User: I want to learn what makes an antibody Fv better against a core-binding (CB) domain-containing protein from Oscillospiraceae, starting from one design and trying single edits.
The target sequence is: MEELFKEWLANHTTLSANSVYKYSRAIVSISNDMISEKVLSASLYTITSSGDLTPLIKEIYSNASFMQKDKRGNKMYSNALNHYYDFLKER
The starting Fv, VH then VL, is: VH: EVKLVESGGGLVKLGGSLKLSCAASGFTFSDSAMSWVRQTPEKRLELVAAINYDGSKKYYPDTVKGLFTISRDNAKNTLYLQMSRLKSEDTALYYCTRSDIDDDDPSMIGYWGQGTSVTVSS VL: DIVLTQSTSSLSASLGDRVTITCRASQDILISLSWYQQRPDGTVKLLIYYVDELYSGVPSRFSGSGSGTDYSLTITNLEQEDIATYFCQQRNSYGLFTFGGGTKLEIK

Modelled complex:
């Protein structure tokens, strides 16, 4: 899913190559953190539908550690989730 | 100081064509995604077109896809909108717009031009 | 596409009041909501981005909140210069964005 997401970002958005890399890797960072916190059981890249992603995003936003990290990152992680949601809606 | 100055608006007949220009200054134009936003007589704000920093990606809502073309000349710091097959629904004030929050994302628009008026008549 | 509904098209308030303007999305949006002010002279300014981030130079009496489908702009200590029309906006990854229909704020 990561390579498909990177390709989609590069071809269908206004994002620079640097931002494409940042957002695709941010999904990995979120996944690892949320697995460690036992919010997720597997990487978000295993989620293939926007309908399955929505409840997971809500759980992630309930996590204080995530919200703090996201605020420090100027909402980069929330933006990455937003892009991944849009990517899954297009599939 | 950031300045965006639109020109090229006017009265045009149904089915006609018009090219709008936006002269940009006060920022590194070639780093920024840009857009055209219009305000209709009913005061609705509508995206018309968006373009990334080097012009390799262009995006249009379905209402103008195939009819309007956004382009840029980074050597001249100028944004363009070519409009074709104009309809009465295209009557609006057209703004050149730039985001200063994220150079890659034209949606968080910190800078608006004054607008150039386009009137489509029968 | 996501439709944004500002159910109140016009609102009257007194100087010094607290005013809340609402925006409802046709489906969940995440952080991709902004608020704009259009003054009577036609000038448009960004107020809030990412739901609750105050744009540079915007007075702290403006604030944004919301999640899911329901979003709000709050203005406290209303001033004469706040006479304007207020628009919400959402964006997607394609660089496409849409606006609400606007809420005109008048001082009585």
């Amino acid at each position: 899913m990561e390579e498909l997401f990177k390709e989609w970002l590069a071809n269908h958005t206004t994002l620079s190559a640097n931002s494409v890399y940042k957002y695709s890797r941010a999904i990995v960072s979120i996944s690892n953190d949320m697995i460690s916190e036992k919010v997720l059981s597997a990487s978000l890249y295993t989620i293939t539908s926007s309908g399955d992603l929505t409840p997971l995003i809500k759980e992630i936003y309930s996590n204080a550690s995530f919200m703090q990290k996201d605020k420090r990152g100027n909402k980069m992680y929330s933006n990455a989730l937003n892009h991944y949601y849009d990517f899954l809606k297009e599939r | 100081e950031v300045k965006l100055v639109e020109s090229g608006g006017g009265l045009v007949k149904l089915g006609g064509s018009l090219k709008l220009s936006c002269a940009a200054s006060g920022f590194t134009f070639s780093d920024s995604a840009m857009s055209w936003v219009r305000q209709t007589p009913e005061k609705r704000l509508e995206l018309v077109a968006a373009i990334n920093y080097d012009g390799s990606k262009k995006y249009y809502p379905d209402t103008v896809k195939g009819l309007f073309t956004i382009s840029r000349d980074n050597a001249k710091n100028t944004l363009y909108l070519q409009m074709s097959r104009l309809k009465s629904e295209d009557t609006a004030l057209y703004y050149c717009t730039r985001s200063d929050i994220d150079d890659d994302d034209p949606s968080m628009i910190g800078y608006w031009g004054q607008g150039t008026s386009v009137t489509v008549s029968s | 596409d996501i439709v944004l509904t500002q159910s109140t098209s016009s609102l009257s308030a007194s100087l010094g009041d607290r005013v809340t303007i609402t925006c409802r999305a046709s489906q969940d949006i995440l952080i991709s909501l902004s608020w704009y002010q259009q003054r009577p002279d036609g000038t448009v300014k960004l107020l809030i981005y990412y739901v609750d981030e105050l744009y540079s130079g915007v007075p702290s009496r403006f604030s944004g909140s919301g999640s899911g489908t329901d979003y709000s702009l709050t203005i406290t200590n209303l001033e004469q210069e706040d006479i304007a029309t207020y628009f919400c906006q959402q964006r997607n990854s394609y660089g496409l964005f849409t606006f609400g229909g606007g809420t005109k704020l008048e001082i009585k």
Where does this Fv sit on the target?

Expert: VH covers the loop at target Thr13 to Ser16 and the start of the helix after it. VH Tyr59 packs on Thr13 and Thr14, while VH Asp104 hydrogen-bonds around Ser16 and Ser19. VL lies across the target's helices: Leu30 and Ile31 pack near Ile57, Ser78, Asn79 and Asn82, Asp52 and Glu53 form salt bridges with Lys75, and Ser93 and Tyr94 reach Trp8, Asp86 and Glu90. Numbers run sequentially along each chain. Nothing here has been tested at the bench: the structures and the effects on binding all come from a model's predictions.

User: Start in CDR-H3, with VH aspartate 104 to glutamine. What does the aspartate do in the template?

Expert: VH Asp104 is the main anchor on the target's loop. Its backbone hydrogen-bonds to Thr14, and its side chain packs on Leu15 and Ser16 and hydrogen-bonds to Ser16, including that residue's backbone, and to Ser19. With glutamine, the modelled interaction gets much weaker, so the template stays as it is. The model doesn't settle on a placement for Gln104, so there are no new contacts to read. Glutamine is both longer and uncharged, and either difference may upset such a closely held spot.

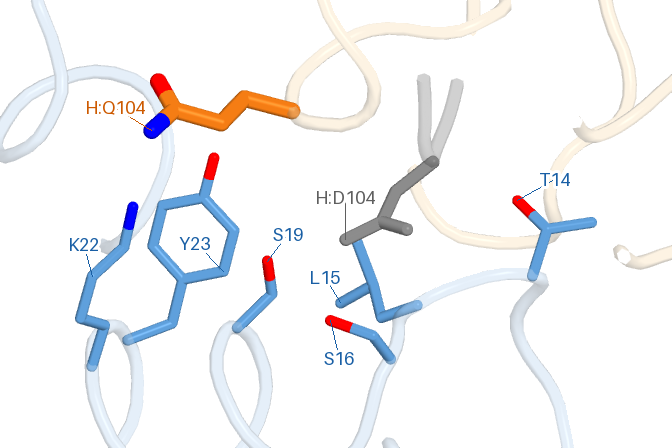
VH aspartate 104 to glutamine, laid onto the earlier pose near target Thr14, Leu15, Ser16 and Ser19, with the old side chain gray, the new one orange and the target's residues blue. Throughout, dashed lines are the polar contacts of just the one model drawn; only those that persist from model to model count as bonds in the text.

User: What about VH aspartate 104 to glutamate, which keeps the negative charge?

Expert: The aspartate being replaced is the same anchor on Thr14, Leu15, Ser16 and Ser19. This candidate is strongly disfavored by the calculation, and the template is unchanged. Again the model gives no placement it trusts. Since glutamate carries the same charge on a longer side chain, charge alone appears not to be enough here; length probably matters too.

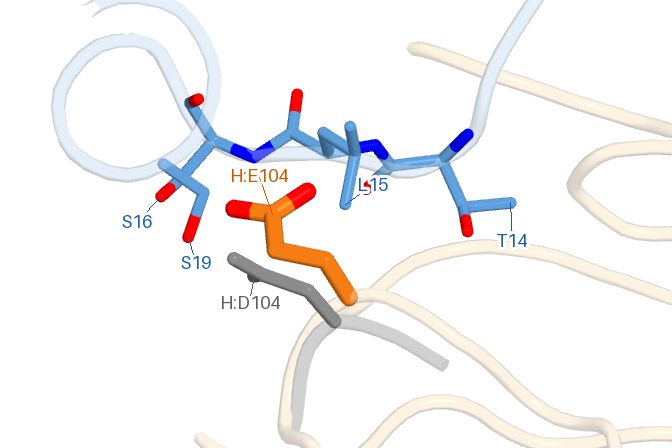
VH aspartate 104 to glutamate, laid onto the earlier pose near target Thr14, Leu15, Ser16 and Ser19.

User: Over to CDR-L2, then: VL tyrosine 50 to methionine.

Expert: VL Tyr50 sits against target Lys75, packing on it and hydrogen-bonding to it through its own backbone. The edit leaves predicted binding about level, so the template keeps its tyrosine. Met50 retains both contacts with Lys75, which may be why little changes. Elsewhere in the model, VL Ser93 loses its hydrogen bonds to His83 and Asp86.

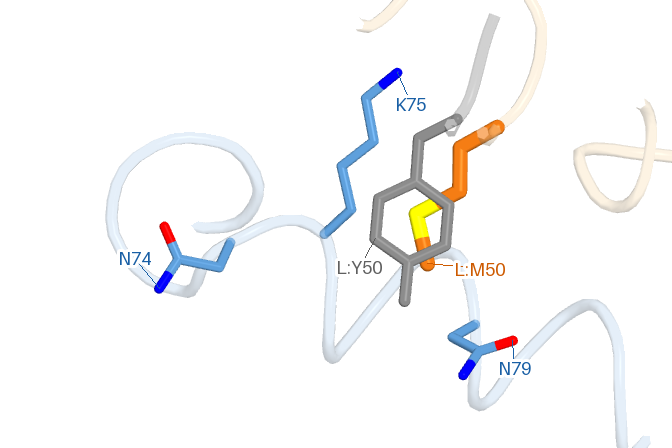
VL tyrosine 50 to methionine, near target Asn74, Lys75 and Asn79.

User: And VL tyrosine 50 to phenylalanine?

Expert: Here the ring stays and only the hydroxyl goes, at the same place beside Lys75. The edit is predicted to strengthen binding, and Phe50 is carried forward in the template. It keeps the backbone hydrogen bond and the packing on Lys75, and now packs on Asn79 as well. A plain, less polar ring seems to suit this patch. The same Ser93 hydrogen bonds disappear as with methionine, so their loss doesn't decide the result by itself.

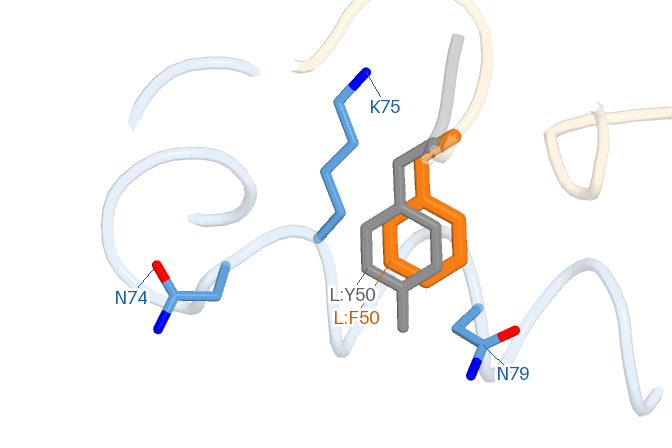
VL tyrosine 50 to phenylalanine, near target Asn74, Lys75 and Asn79.

User: With Phe50 in place, consider CDR-L3: VL tyrosine 94 to asparagine.

Expert: In the starting model, VL Tyr94 packs on Trp8, His12 and Glu90; in the current template it packs on Thr13 instead. Replacing it makes the modelled interaction much stronger, and Asn94 joins Phe50 in the template. Yet Asn94 itself only grazes His12 and Thr13. The gains lie beside it: VL Ser93 regains hydrogen bonds to His83 and, through its backbone, to Asp86, and the backbone of VL Asp28 hydrogen-bonds to Tyr85. One inference is that a smaller side chain at 94 lets its neighbors settle closer to the target.

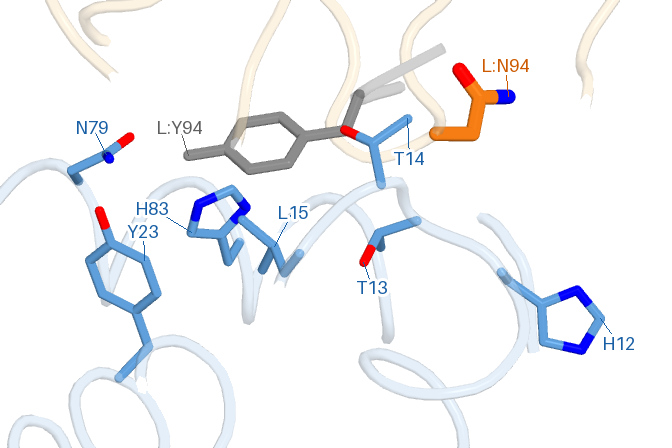
VL tyrosine 94 to asparagine, near target His12, Thr13, Thr14, Leu15, Tyr23, Asn79 and His83.

User: In CDR-L1, take VL leucine 30 to isoleucine.

Expert: VL Leu30 packs on target Ile57, Asn82 and Tyr85. The calculation sees no real difference, and leucine stays. Ile30 packs on the same three residues, as one might expect from a greasy side chain of the same size. Around it, VL Ile31 gains packing on Lys75 while the Asp28 backbone hydrogen bond to Tyr85 drops out.

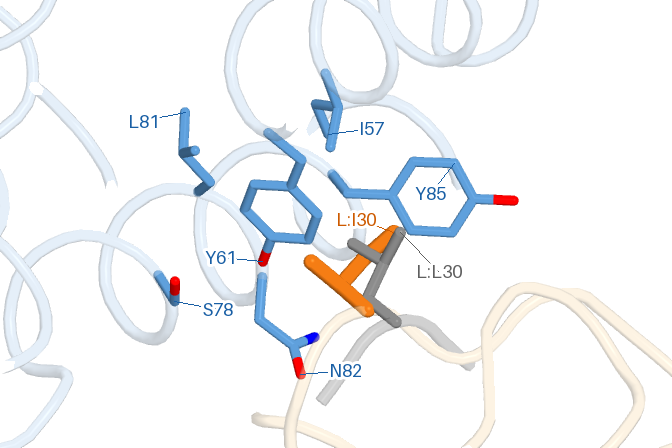
VL leucine 30 to isoleucine, near target Ile57, Tyr61, Ser78, Leu81, Asn82 and Tyr85.

User: Back to CDR-H3 for VH isoleucine 109 to leucine. Does that residue meet the target at all?

Expert: Not steadily; VH Ile109 has no lasting target contact in the template. Even so, the edit is predicted to weaken binding by a large margin, and isoleucine is kept. Leu109 doesn't touch the target either, and the one recorded loss is distant, a hydrogen bond from VL Gln27 to Lys89. The contacts don't explain a drop of this size.

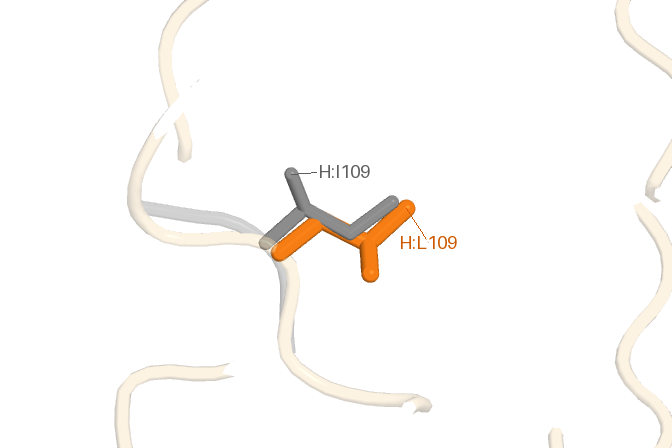
VH isoleucine 109 to leucine, with the old binder laid onto the new pose and no target residue close enough to be drawn.

User: Now VL aspartate 28 to glutamate, again in CDR-L1.

Expert: VL Asp28 hydrogen-bonds to target Tyr85 through its backbone. For this candidate the modelled interaction is far weaker, so aspartate remains. Glu28 has no steady target contact, and the changes spread widely. VL Ser32 loses its hydrogen bond to Asn82, and VH Asn52 and Tyr59 lose packing on Thr14 and His12. New polar contacts, such as a salt bridge from VL Glu53 to Lys71, don't make up for it in the prediction. The charge is unchanged, so the extra length is the likelier culprit.

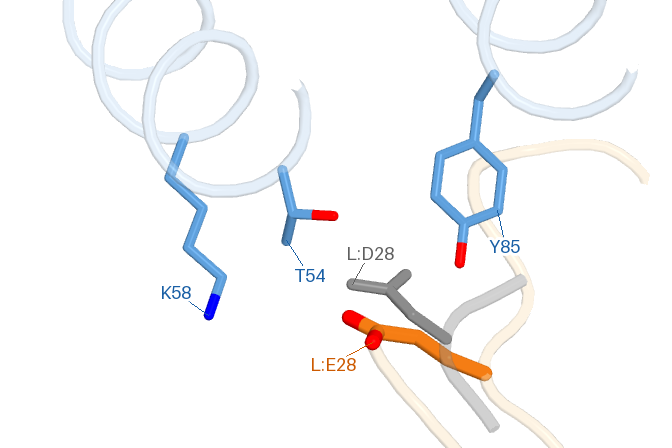
VL aspartate 28 to glutamate, near target Thr54, Lys58 and Tyr85.

User: Return to VH aspartate 104, this time to threonine, which is short but uncharged.

Expert: The aspartate still holds its place in the template, with its hydrogen bonds to Thr14, Ser16 and Ser19 and its packing on Leu15 and Ser16. The calculation heavily disfavors threonine, and the template doesn't change. Thr104 has no steady contact with the target, and on the VL side Gln27 loses Lys89 and the backbone of Ile31 loses Asn82. Taken with glutamine and glutamate, this suggests the site needs a side chain that is both short and negatively charged.

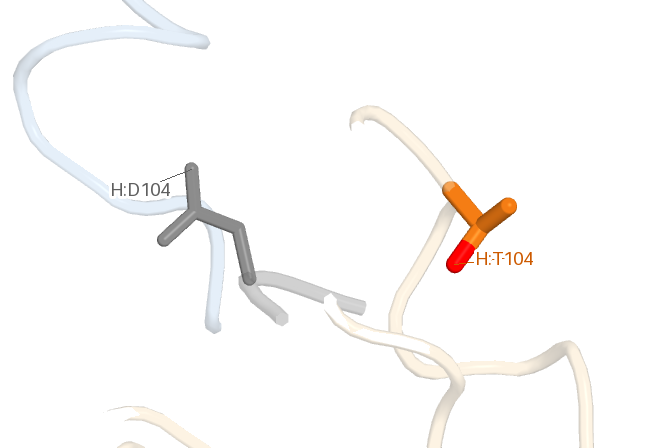
VH aspartate 104 to threonine, with the old binder laid onto the new pose and no target residue close enough to be drawn.

User: At VL position 28, what about aspartate to asparagine?

Expert: The template's Asp28 offers that one backbone hydrogen bond to Tyr85. Asparagine is favored by the calculation, and Asn28 joins Phe50 and Asn94 in the template. The new residue only skims Thr54, Tyr85 and Lys89, and the backbone hydrogen bond is gone, so the contacts don't account for the gain. What can be said is that asparagine keeps aspartate's size, which glutamate does not.

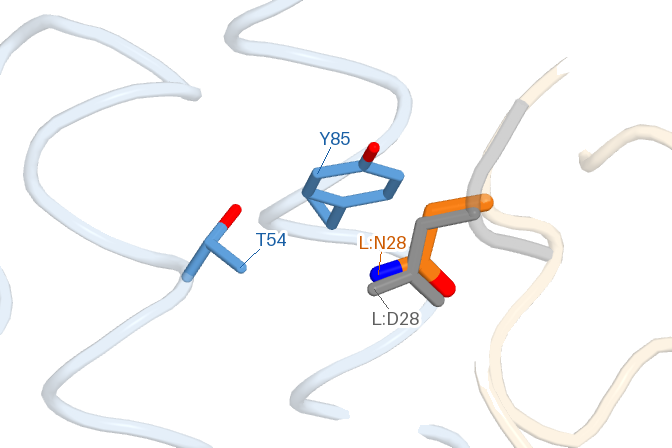
VL aspartate 28 to asparagine, near target Thr54 and Tyr85.

User: Next, VL phenylalanine 50 to glutamine, at the spot facing Lys75.

Expert: VL Phe50 packs on Lys75 and Asn79 and hydrogen-bonds to Lys75 through its backbone. The edit is predicted to weaken binding, and phenylalanine stays. Gln50 keeps both contacts with Lys75 but loses the packing on Asn79. A polar side chain without a ring probably covers this patch less well.

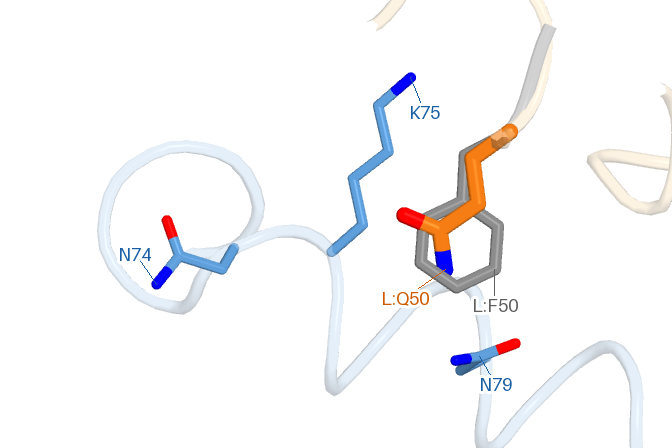
VL phenylalanine 50 to glutamine, near target Asn74, Lys75 and Asn79.

User: And VL isoleucine 29 to valine?

Expert: VL Ile29 lies at the edge of the interface, just brushing Asn82. Predicted binding holds steady, so the template keeps isoleucine. Val29 brushes Asn82 in the same way, and the backbone of VL Ser32 picks up a hydrogen bond to Asn82. Trimming a little from a greasy side chain with so light a contact would be expected to matter little.

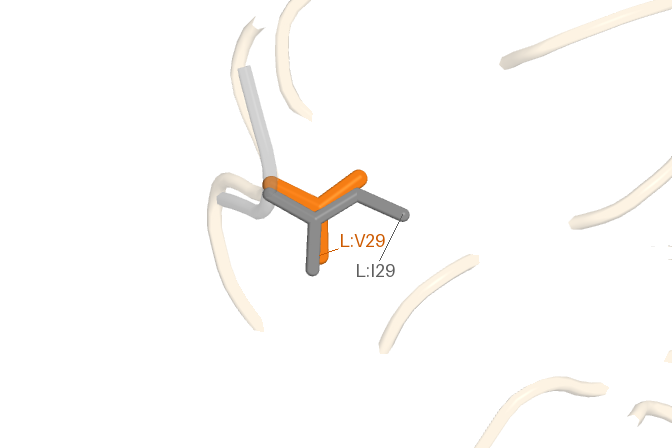
VL isoleucine 29 to valine, with no target residue close enough to be drawn.

User: What happens with VL serine 32 to threonine?

Expert: VL Ser32 hydrogen-bonds to target Asn82. Threonine makes the modelled interaction much weaker, and serine is retained. Thr32 packs on Asn82 but no longer hydrogen-bonds to it. Its neighbor VL Ile31 loses packing on Asn79 and its backbone hydrogen bond to Asn82, gaining only packing on Lys75. The added methyl group may be too bulky for this spot.

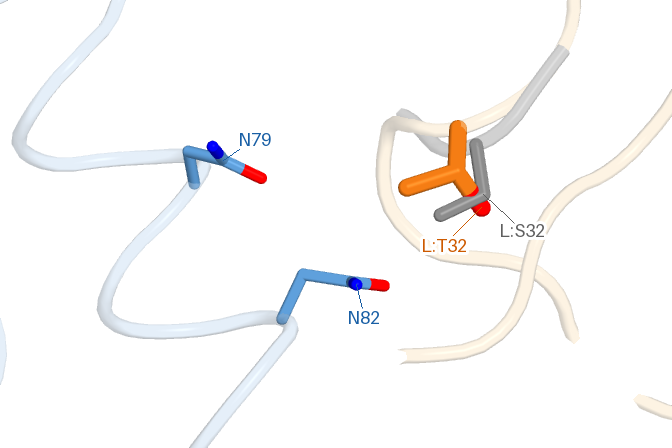
VL serine 32 to threonine, near target Asn79 and Asn82.

User: Then consider that neighbor: VL isoleucine 31 to glutamine.

Expert: VL Ile31 packs on Ser78, Asn79 and Asn82, and its backbone hydrogen-bonds to Asn82. The calculation disfavors this candidate strongly, leaving the template alone. Gln31 packs on Tyr61 instead, while VL Leu30 and Ser32 both lose contacts with Asn82. New hydrogen bonds appear elsewhere, including VH Asp102 to Tyr23 and VL Tyr49 to Asn74, without rescuing the prediction. Swapping a greasy side chain for a polar one likely costs the packing that holds this loop in place.

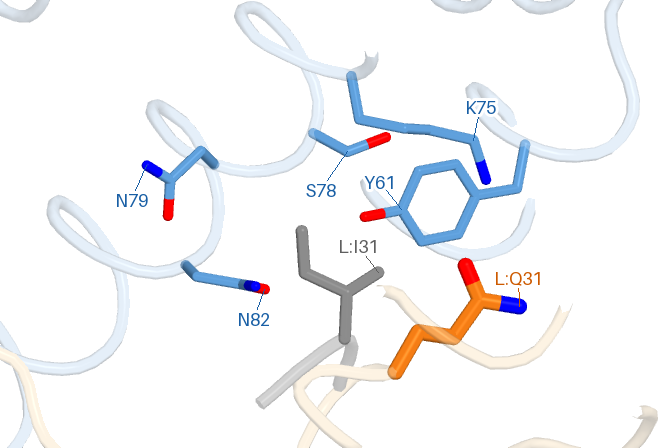
VL isoleucine 31 to glutamine, near target Tyr61, Lys75, Ser78, Asn79 and Asn82.

User: Does VL leucine 30 to isoleucine read differently now that Asn28 is in the template?

Expert: Leu30 still packs on Ile57, Asn82 and Tyr85. As before, the two side chains come out about even, and leucine stays. Ile30 keeps that packing, adds Leu81 and gains a backbone hydrogen bond to Tyr61, yet the prediction barely moves. Either greasy side chain seems to fill the space.

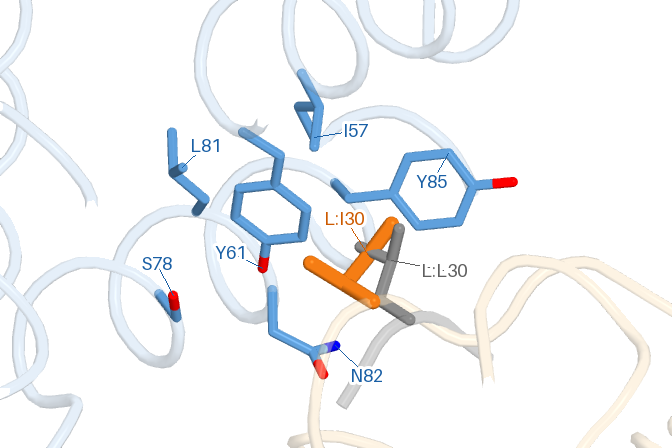
VL leucine 30 to isoleucine in the template with Asn28, near target Ile57, Tyr61, Ser78, Leu81, Asn82 and Tyr85.

User: And in CDR-H2, VH isoleucine 51 to alanine?

Expert: VH Ile51 makes only a glancing contact with Thr14. Cutting it down to alanine has no clear effect on predicted binding, and the template keeps isoleucine. Ala51 grazes Thr14 just as lightly, which fits a position with little direct part in the interface.

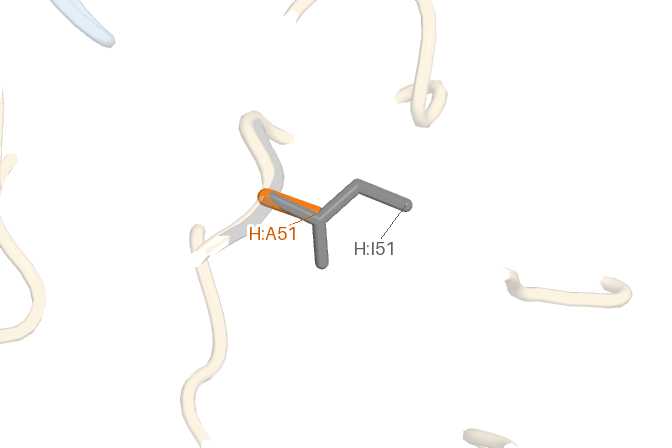
VH isoleucine 51 to alanine, with no target residue close enough to be drawn.

User: Which design does the calculation place first overall?

Expert: The template carrying three VL edits: tyrosine 50 to phenylalanine, tyrosine 94 to asparagine and aspartate 28 to asparagine. Its predicted binding is much stronger than the starting design's, with the largest single step at position 94.
The final Fv, VH then VL, is: VH: EVKLVESGGGLVKLGGSLKLSCAASGFTFSDSAMSWVRQTPEKRLELVAAINYDGSKKYYPDTVKGLFTISRDNAKNTLYLQMSRLKSEDTALYYCTRSDIDDDDPSMIGYWGQGTSVTVSS VL: DIVLTQSTSSLSASLGDRVTITCRASQNILISLSWYQQRPDGTVKLLIYFVDELYSGVPSRFSGSGSGTDYSLTITNLEQEDIATYFCQQRNSNGLFTFGGGTKLEIK

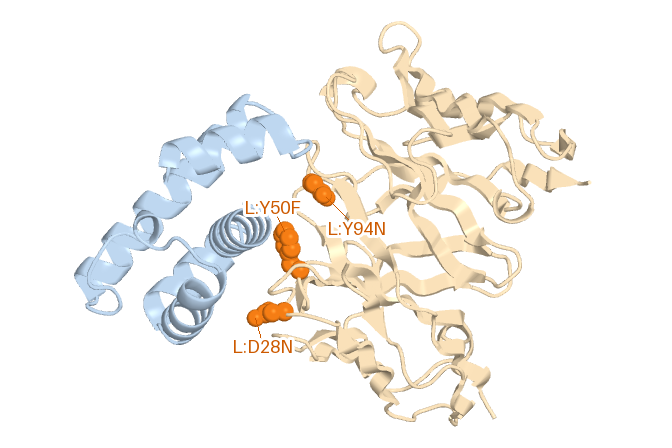
The whole final complex, target pale blue and binder pale orange, with the side chains that differ from the start as orange spheres.

User: So what does this target want from a binder?

Expert: The predictions favor a short, negatively charged side chain at VH 104, where aspartate grips the loop at Thr14 to Ser16 and reaches Ser19; glutamine, glutamate and threonine all fare far worse. On VL, they favor a greasy residue at 31 against Ser78, Asn79 and Asn82, and a small serine at 32 beside Asn82. Position 30 also looks greasy, with leucine and isoleucine interchangeable.

At VL 50, facing Lys75 and Asn79, phenylalanine is preferred to both tyrosine and glutamine. Methionine only matches tyrosine and isn't compared with phenylalanine directly. At VL 94, asparagine does better than bulky tyrosine, perhaps by helping its neighbors. At VL 28, asparagine is preferred to aspartate for reasons the contacts don't show, and the longer glutamate is best avoided.

VL Asp52 and Glu53 pair with Lys75, and VH Tyr59 packs on His12, Thr13 and Thr14. Those look worth keeping, but no edit tests them. Finally, distance from the target is no guarantee of freedom: VH Ile109 tolerates leucine poorly in the model, whereas VH Ile51 and VL Ile29 accept smaller side chains with little change.